Scientist: The target is a gammaproteobacterial protein containing an outer membrane protein assembly factor BamE domain, and our sequence may cover just that domain. What is the site like?

Colleague: It spans several strands, nearby loops and a short helical stretch. All structures and binding effects here are computational predictions, with no experimental measurements behind them.

Scientist: The target sequence is: MSSVFSSRTGTEVTTEQLASFKFGKTTREDVVSAIGNPTRKSELMGKEIWTYYFTMSTALGANRDENTVFEFDKKGVLLNAYKAGAMPGDSGNPLLNAAGR

The binder, a nanobody, starts as: QVQLVETGGGLVQTGGSLRLSCKASGRTDNVNIMGWFRQAPGKERDFVAKINLYIDTTTYADSVKGRFTISRDNASNMVYLLMNNLKPEDTAVYYCAARTIFSRPGSGPESYDYWGQGTQVTVSS

Backbone model:
């Protein structure tokens, strides 16, 4: 797969793959069929959270850790999906978190 | 909110060993990577080692491979850095750091959202 100067571990979820999912319609089963099982399933505020971890590194020391997060409602329907990123000024406010984190 | 507390730093002679400990507390369920960085006076924080808590993979800086070992204890939310065959160039403040599944992509200190206070390691010749 990768040369001596790079290694890849986990599941890379591309922006094209993310765009193919439909919020409010895509199910857990649809996501598994498209990209496989998540690295970890967890729960946050009544939502089922799937995390796809991806990392790539090179012999020159470049490392990139990346998570792609899927949020499902209790019926297993996709509510949101995104590549994780830090928001400036983390408020800890659940309303702000729901709007953008 | 995640709090990290390091212990185990100190003064040791060249060739000696130390074990650093980092206890994570608070909302740790979404922490998926913990690691160690170090900072010598006048220098930037440099990566030392990390462990992915979801898949148990470890990564080390080239300068410490074969000498340092990162490990964890899920029951106590502890991450350890065993440092063997210490050298004067290992002298630094060592920081425990954590990333969550929501943290920005990256490899440097900027991609870690939570930090401990640091613990001094001094390796004398």
């Amino acid at each position: 797969m990768s040369s001596v100067f790079s290694s890849r571990t986990g599941t890379e979820v591309t922006t094209e793959q993310l765009a193919s999912f439909k919020f409010g319609k895509t199910t857990r089963e649809d996501v598994v069929s498209a990209i496989g099982n998540p690295t970890r399933k967890s729960e946050l505020m009544g939502k089922e959270i799937w995390t796809y971890y991806f990392t790539m590194s090179t012999a020159l020391g470049a490392n990139r850790d990346e998570n792609t997060v899927f949020e499902f409602d209790k019926k297993g329907v996709l509510l949101n999906a995104y590549k994780a990123g830090a928001m400036p000024g983390d408020s800890g406010n659940p309303l702000l978190n729901a709007a953008g984190r | 909110q995640v709090q990290l507390v390091e212990t185990g730093g100190g003064l040791v002679q060249t060739g000696g060993s130390l074990r650093l400990s980092c206890k994570a507390s608070g909302r740790t369920d979404n922490v998926n990577i913990m690691g160690w960085f170090r900072q010598a006076p006048g220098k930037e924080r440099d990566f030392v080692a990390k462990i992915n808590l979801y898949i148990d993979t470890t990564t080390y800086a080239d300068s410490v491979k074969g000498r340092f070992t990162i490990s964890r204890d899920n029951a106590s939310n502890m991450v350890y850095l065993l440092m063997n065959n210490l050298k004067p160039e290992d002298t630094a403040v060592y920081y425990c750091a954590a990333r969550t599944i929501f943290s920005r992509p990256g490899s440097g200190p900027e991609s870690y959202d939570y930090w401990g206070q640091g613990t001094q390691v001094t390796v004398s010749s």

Numbering runs sequentially along each chain, not by an antibody scheme. Each mutant is compared with the parent sequence, meaning the best design so far. What does N30F/Y54F/S107T do?

Colleague: It scores above the starting design, which has no reliable placement on the target. Now Phe30 in CDR1 rests on target Leu44, Phe54 in CDR2 on target Thr39 and Arg40, and Thr107 in CDR3 on target Asn63. Added nonpolar surface may help, though no substitution can be credited alone. All three carry forward.

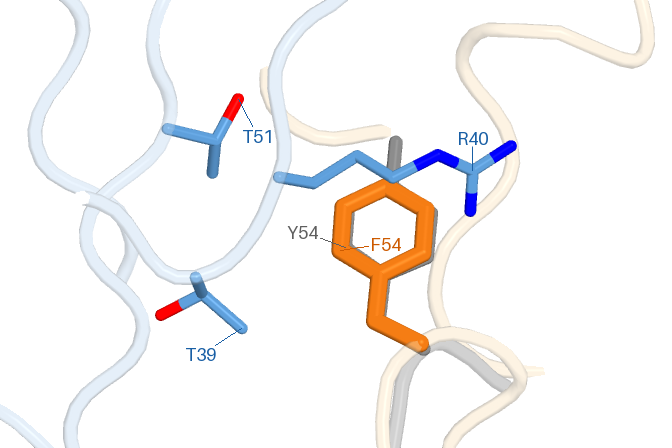
Y54F beside target Thr39, Arg40 and Thr51, with the old side chain gray, the new one orange and target residues blue. The close-ups each come from a single predicted structure, whose polar contacts are dashed; only those that persist from model to model count as bonds in the text.

Scientist: What about F102L, in CDR3?

Colleague: The modelled interface deteriorates sharply. Phe102 lies against target Val69, Asn93 and Pro94, with a backbone hydrogen bond to target Gly85. With leucine, the binder cannot be placed reliably. A smaller, branched side chain probably fills this space poorly.

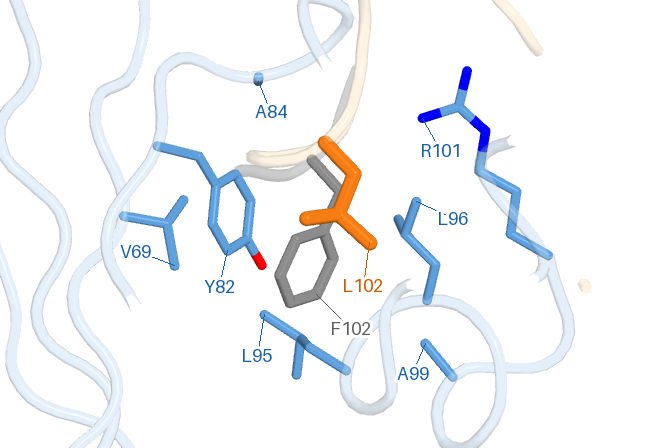
F102L among target Val69, Tyr82, Ala84, Leu95 and Leu96.

Scientist: And G106H, further along that loop?

Colleague: It scores below the parent sequence. Gly106 forms a backbone hydrogen bond with target Asp65, while the mutant's position is uncertain. Glycine allows tight approaches and backbone shapes that histidine may not.

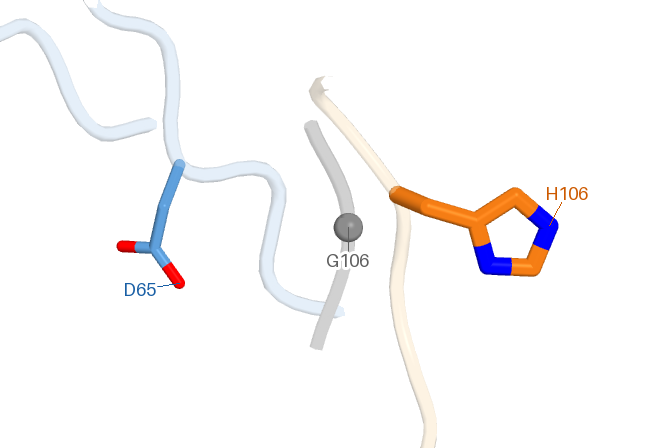
G106H next to target Asp65.

Scientist: How does the pair R99H/G106H fare?

Colleague: It is far inferior by the score, again without a dependable pose. Arg99 in CDR3 forms a salt bridge with target Asp65 and hydrogen-bonds to its backbone. Histidine is shorter and mostly uncharged, which may explain why the pair loses more than G106H alone.

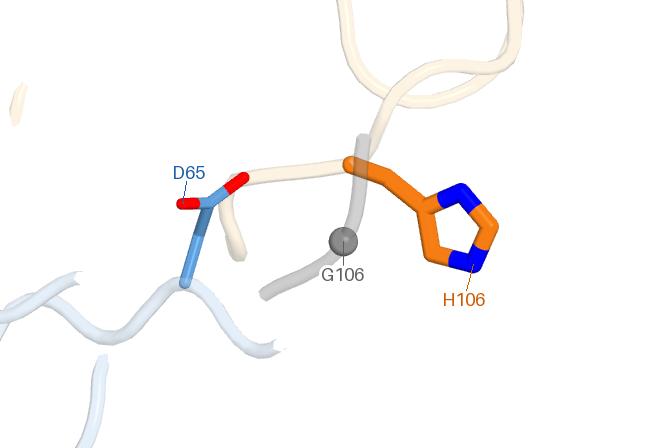
G106H in the double mutant, with target Asp65.

Scientist: What happens with N32Y/F102Y?

Colleague: The modelled interface deteriorates. The parent sequence has a hydrogen bond from Asn32 in CDR1 to target Asn67, plus the Phe102 contacts, but the mutant has no trustworthy placement. Either extra bulk at 32 or a hydroxyl at 102 could be responsible.

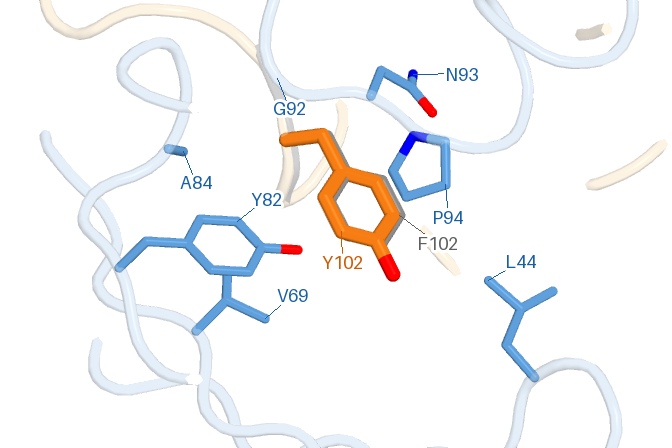
F102Y with target Leu44, Val69, Tyr82 and Pro94.

Scientist: What about L53Y/I55L/R104L?

Colleague: That scores below the parent sequence. In CDR2, Leu53 only grazes target Arg40, and Ile55 leans on target Tyr53. In CDR3, Arg104 brushes target Ala84 and Gly85. The mutant's pose is unresolved, and these modest contacts do not reveal why.

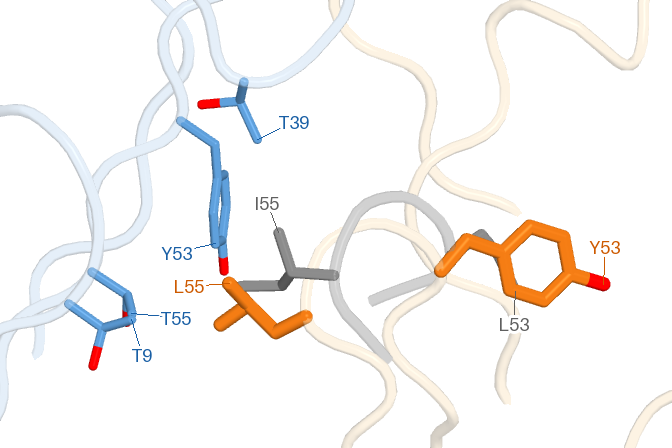
I55L and L53Y near target Thr9, Thr39, Tyr53 and Thr55.

Scientist: And F102W?

Colleague: It is superior by the score and is kept. Where Phe102 meets target Val69, Asn93 and Pro94, Trp102 reaches target Leu44, Tyr82, Pro94 and Leu95, and hydrogen-bonds to Tyr82. The binder's Ile101 also gains a backbone hydrogen bond to target Asn67. Tryptophan's broad ring and NH donor seem to suit a nonpolar pocket with a polar partner.

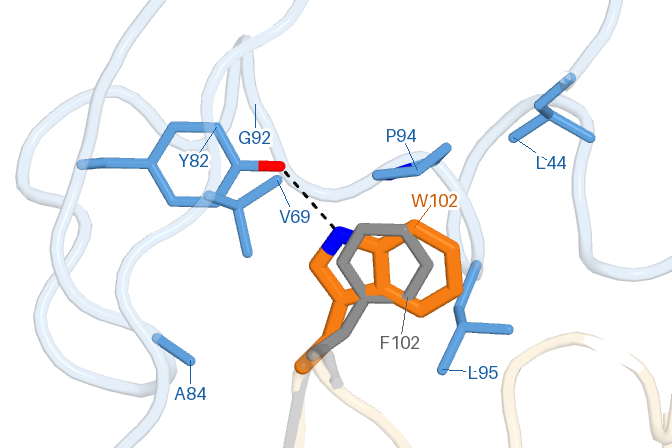
F102W among target Leu44, Val69, Tyr82, Pro94 and Leu95.

Scientist: What does I101Y do next door?

Colleague: The mutant scores far below the parent sequence. Ile101 sits against target Thr51 and makes that backbone bond to Asn67. With tyrosine, no credible pose emerges, perhaps because the long ring cannot fit against the strands.

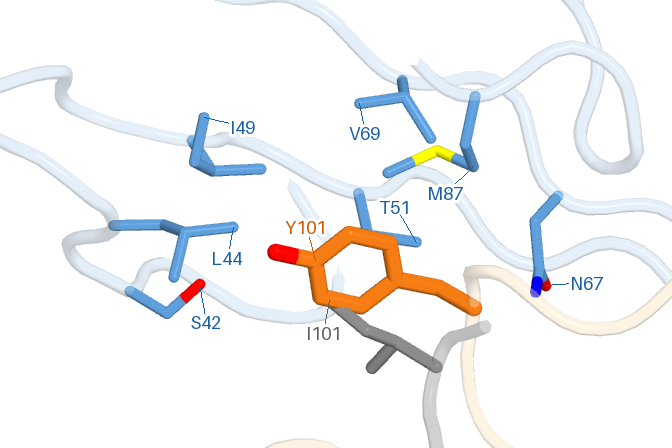
I101Y with target Ile49, Thr51, Asn67 and Val69.

Scientist: How about N32H?

Colleague: It scores about level with the parent sequence, so Asn32 stays. Histidine preserves the hydrogen bond to target Asn67 and adds contact with target Tyr53, but the binder's Ile33 loses its own contact with that tyrosine. The gain and loss may cancel.

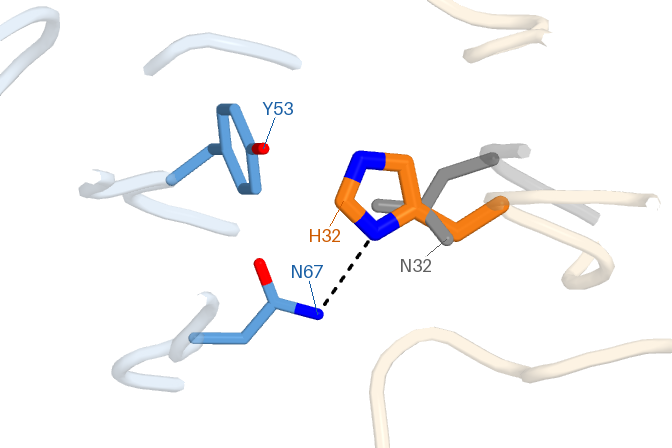
N32H beside target Tyr53 and Asn67.

Scientist: And W102H?

Colleague: The modelled interface deteriorates greatly. Trp102 touches target Leu44, Tyr82, Pro94 and Leu95, whereas histidine leaves the placement in doubt. It can also donate a hydrogen bond, but its small, polar ring probably covers too little of the pocket.

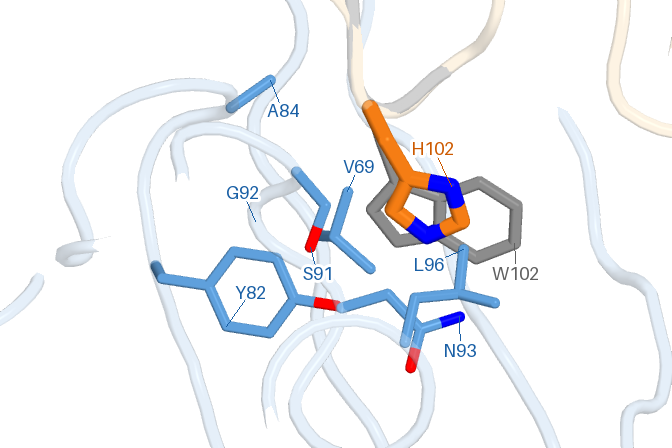
W102H near target Val69, Tyr82, Ala84 and Asn93.

Scientist: Where does F30Y/L53I land?

Colleague: Below the parent sequence by the score. Phe30 contacts target Ser42 and Leu44. Tyr30 keeps Leu44, reaches target Leu95 and hydrogen-bonds to the backbone of target Glu43. Meanwhile, Ile53 loses leucine's faint contact with target Arg40. Either substitution could be the cost, and a new hydrogen bond evidently guarantees no gain.

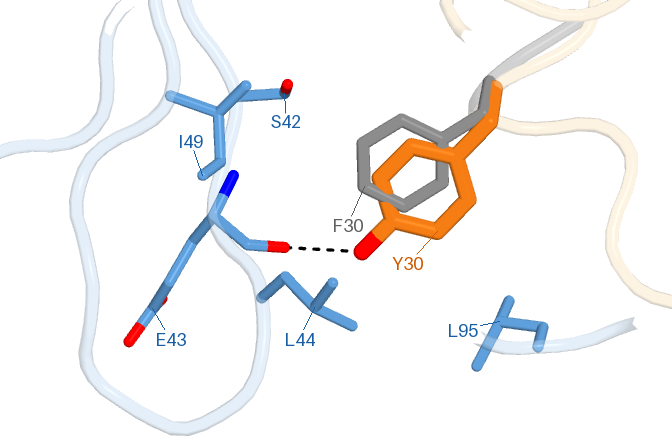
F30Y with target Ser42, Glu43, Leu44, Ile49 and Leu95.

Scientist: What about T59Y, in CDR2?

Colleague: The modelled interface improves, and Tyr59 joins the parent sequence. Thr59 has no consistent partner, while the longer tyrosine reaches target Asn63. The binder's Lys50 gains a hydrogen bond to that residue's backbone, and Thr107 gains contact with target Ala62 and Arg64. The ring may help settle this edge of the interface.

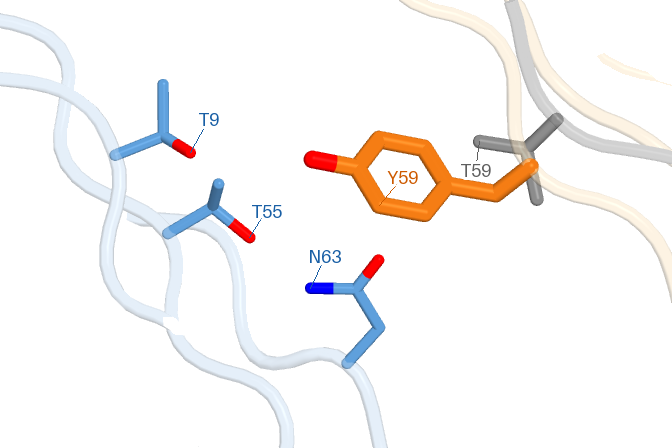
T59Y near target Thr9, Thr55 and Asn63.

Scientist: How does K50N/N52K/P105V compare?

Colleague: It is inferior by the score. In CDR2, Lys50 forms a salt bridge with target Asp65, while Asn50 merely skims target Asn63. Lys52 takes over the bridge, bonds to Asn63 and retains Asn52's contact with target Tyr53. In CDR3, Val105 trades proline's contact with target Glu66 for a backbone bond to target Gly85.

Binder Ile55 and Ile101 gain contacts, but Gly106 loses its bond to Asp65, and Thr107 leaves Ala62 and Arg64. Relocating the charge or loosening CDR3 could each explain the decline.

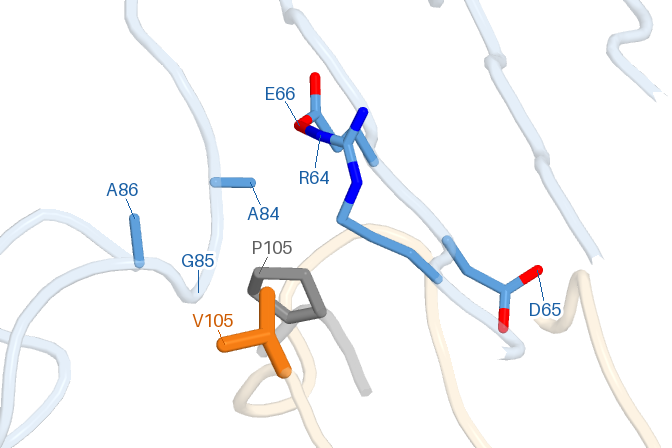
P105V with target Asp65, Glu66, Ala84 and Gly85.

Scientist: And F30N/W102F/T107S, which restores the starting residues at those positions?

Colleague: It scores below the parent sequence. Asn30 loses target Leu44 and hardly reaches target Ser42. Phe102 still meets Leu44 and bonds to target Gly85 through its backbone, but lacks tryptophan's hydrogen bonds to target Tyr82 and Gly92. Ser107 sits more loosely than threonine along target Ala62 to Arg64. All three side chains shrink, so looser packing is a plausible cause.

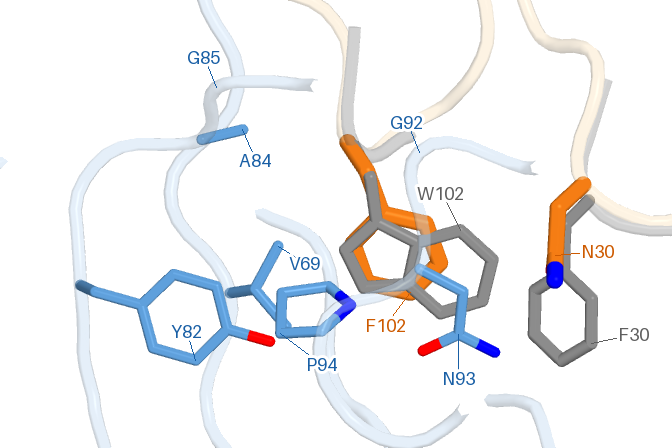
W102F and F30N, with target Val69, Tyr82, Gly85, Gly92 and Pro94 drawn.

Scientist: What does F54I/Y59K give?

Colleague: A large deterioration in the modelled interface. Phe54 covers target Thr39, Arg40 and Thr51, and Tyr59 rests on target Asn63. Without those rings, the prediction finds no firm placement. Flat aromatic surfaces may matter here, though the two losses cannot be separated.

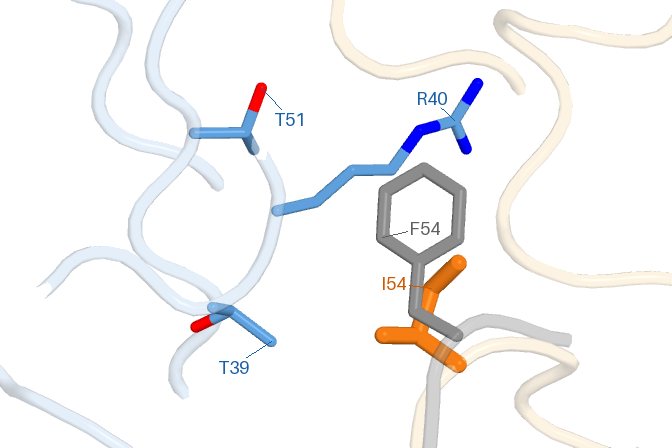
F54I beside target Thr39, Arg40 and Thr51.

Scientist: How about R27P/W102R?

Colleague: It is far inferior by the score. Pro27 in CDR1 gives up arginine's marginal contact with target Leu44. Arg102 keeps target Tyr82 and Pro94 and adds a salt bridge to target Glu71, but loses Leu44, Gly92 and Asn93. Binder Ile33, Lys50 and Tyr59 also lose interactions. The bridge may be a poor exchange for tryptophan's packing, although proline could also disturb CDR1.

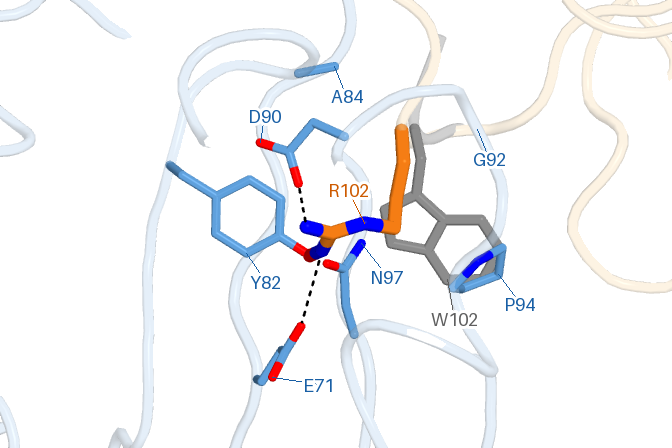
W102R with target Glu71, Tyr82, Gly92 and Pro94.

Scientist: And F54W/S103T?

Colleague: It scores far above the parent sequence, and both substitutions carry forward. Trp54 covers the same target Thr39, Arg40 and Thr51 as phenylalanine. In CDR3, Ser103 brushes target Ala84, and Thr103 extends that light touch to Gly85 and Ser91.

Elsewhere, binder Phe30 gains target Ile49, Thr57 gains target Thr9, and Lys50 switches from the backbone of target Asn63 to its side chain. Binder Ile33 and Gly106 lose contacts with target Asp65. The broader ring may fit better, but Thr103 could share the credit.

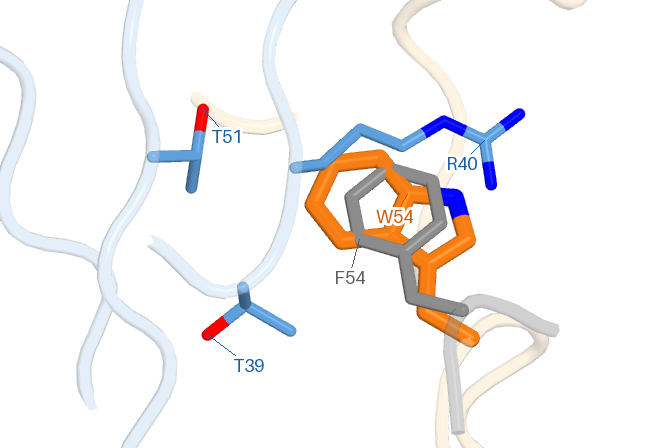
F54W against target Thr39, Arg40 and Thr51.

Scientist: What about W54Y?

Colleague: The modelled interface deteriorates markedly, although Tyr54 touches the same target residues. Binder Ile55 replaces Thr57 against target Thr9, Tyr59 shifts its hydrogen bond from target Gly61 to Thr55, and Ile101 loses target Val69. Tryptophan is clearly favored over tyrosine, perhaps because its shape seats the surrounding loops better.

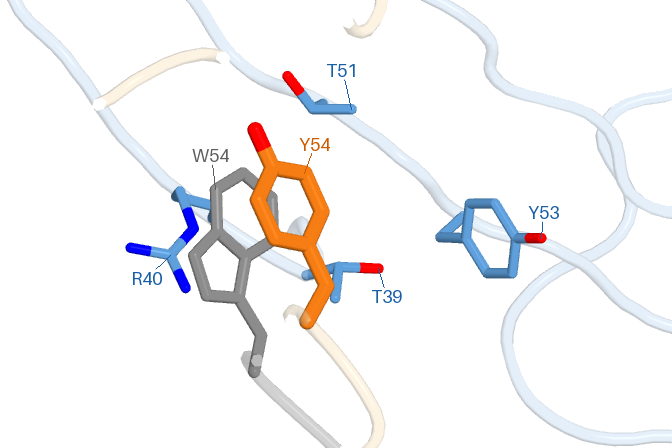
W54Y with target Thr39, Arg40, Thr51 and Tyr53.

Scientist: Which design is best overall?

Colleague: The one carrying N30F/Y54W/T59Y/F102W/S103T/S107T. It scores far above the start and has a confidently predicted interface. Its sequence is: QVQLVETGGGLVQTGGSLRLSCKASGRTDFVNIMGWFRQAPGKERDFVAKINLWIDTTYYADSVKGRFTISRDNASNMVYLLMNNLKPEDTAVYYCAARTIWTRPGTGPESYDYWGQGTQVTVSS

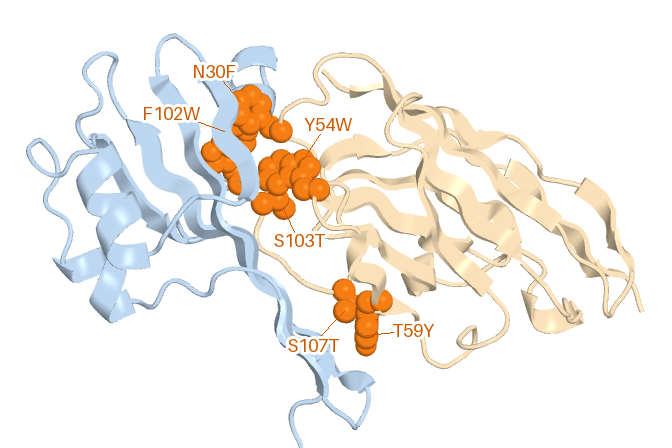
The whole final complex, with the target pale blue, the binder pale orange and side chains that differ from the start as orange spheres.

Scientist: So what does this target want from a binder?

Colleague: The predictions favor two tryptophan anchors: Trp102 among target Leu44, Tyr82 and Gly92 to Leu95, hydrogen-bonding to Tyr82, and Trp54 over target Thr39, Arg40 and Thr51. They also favor Tyr59 against target Asn63 and a compact, nonpolar Ile101 against target Thr51 and Val69. Phe30 covers target Ser42, Leu44 and Ile49, though its contribution is never isolated.

Around that packing, the model pairs positively charged Lys50 and Arg99 with target Asp65, and accepts asparagine or histidine at binder position 32 to bond with target Asn67. The predictions disfavor leucine or histidine at binder position 102, tyrosine in place of Trp54 or Ile101, and histidine in place of Gly106. They also caution against giving up close aromatic packing just to gain a hydrogen bond or salt bridge.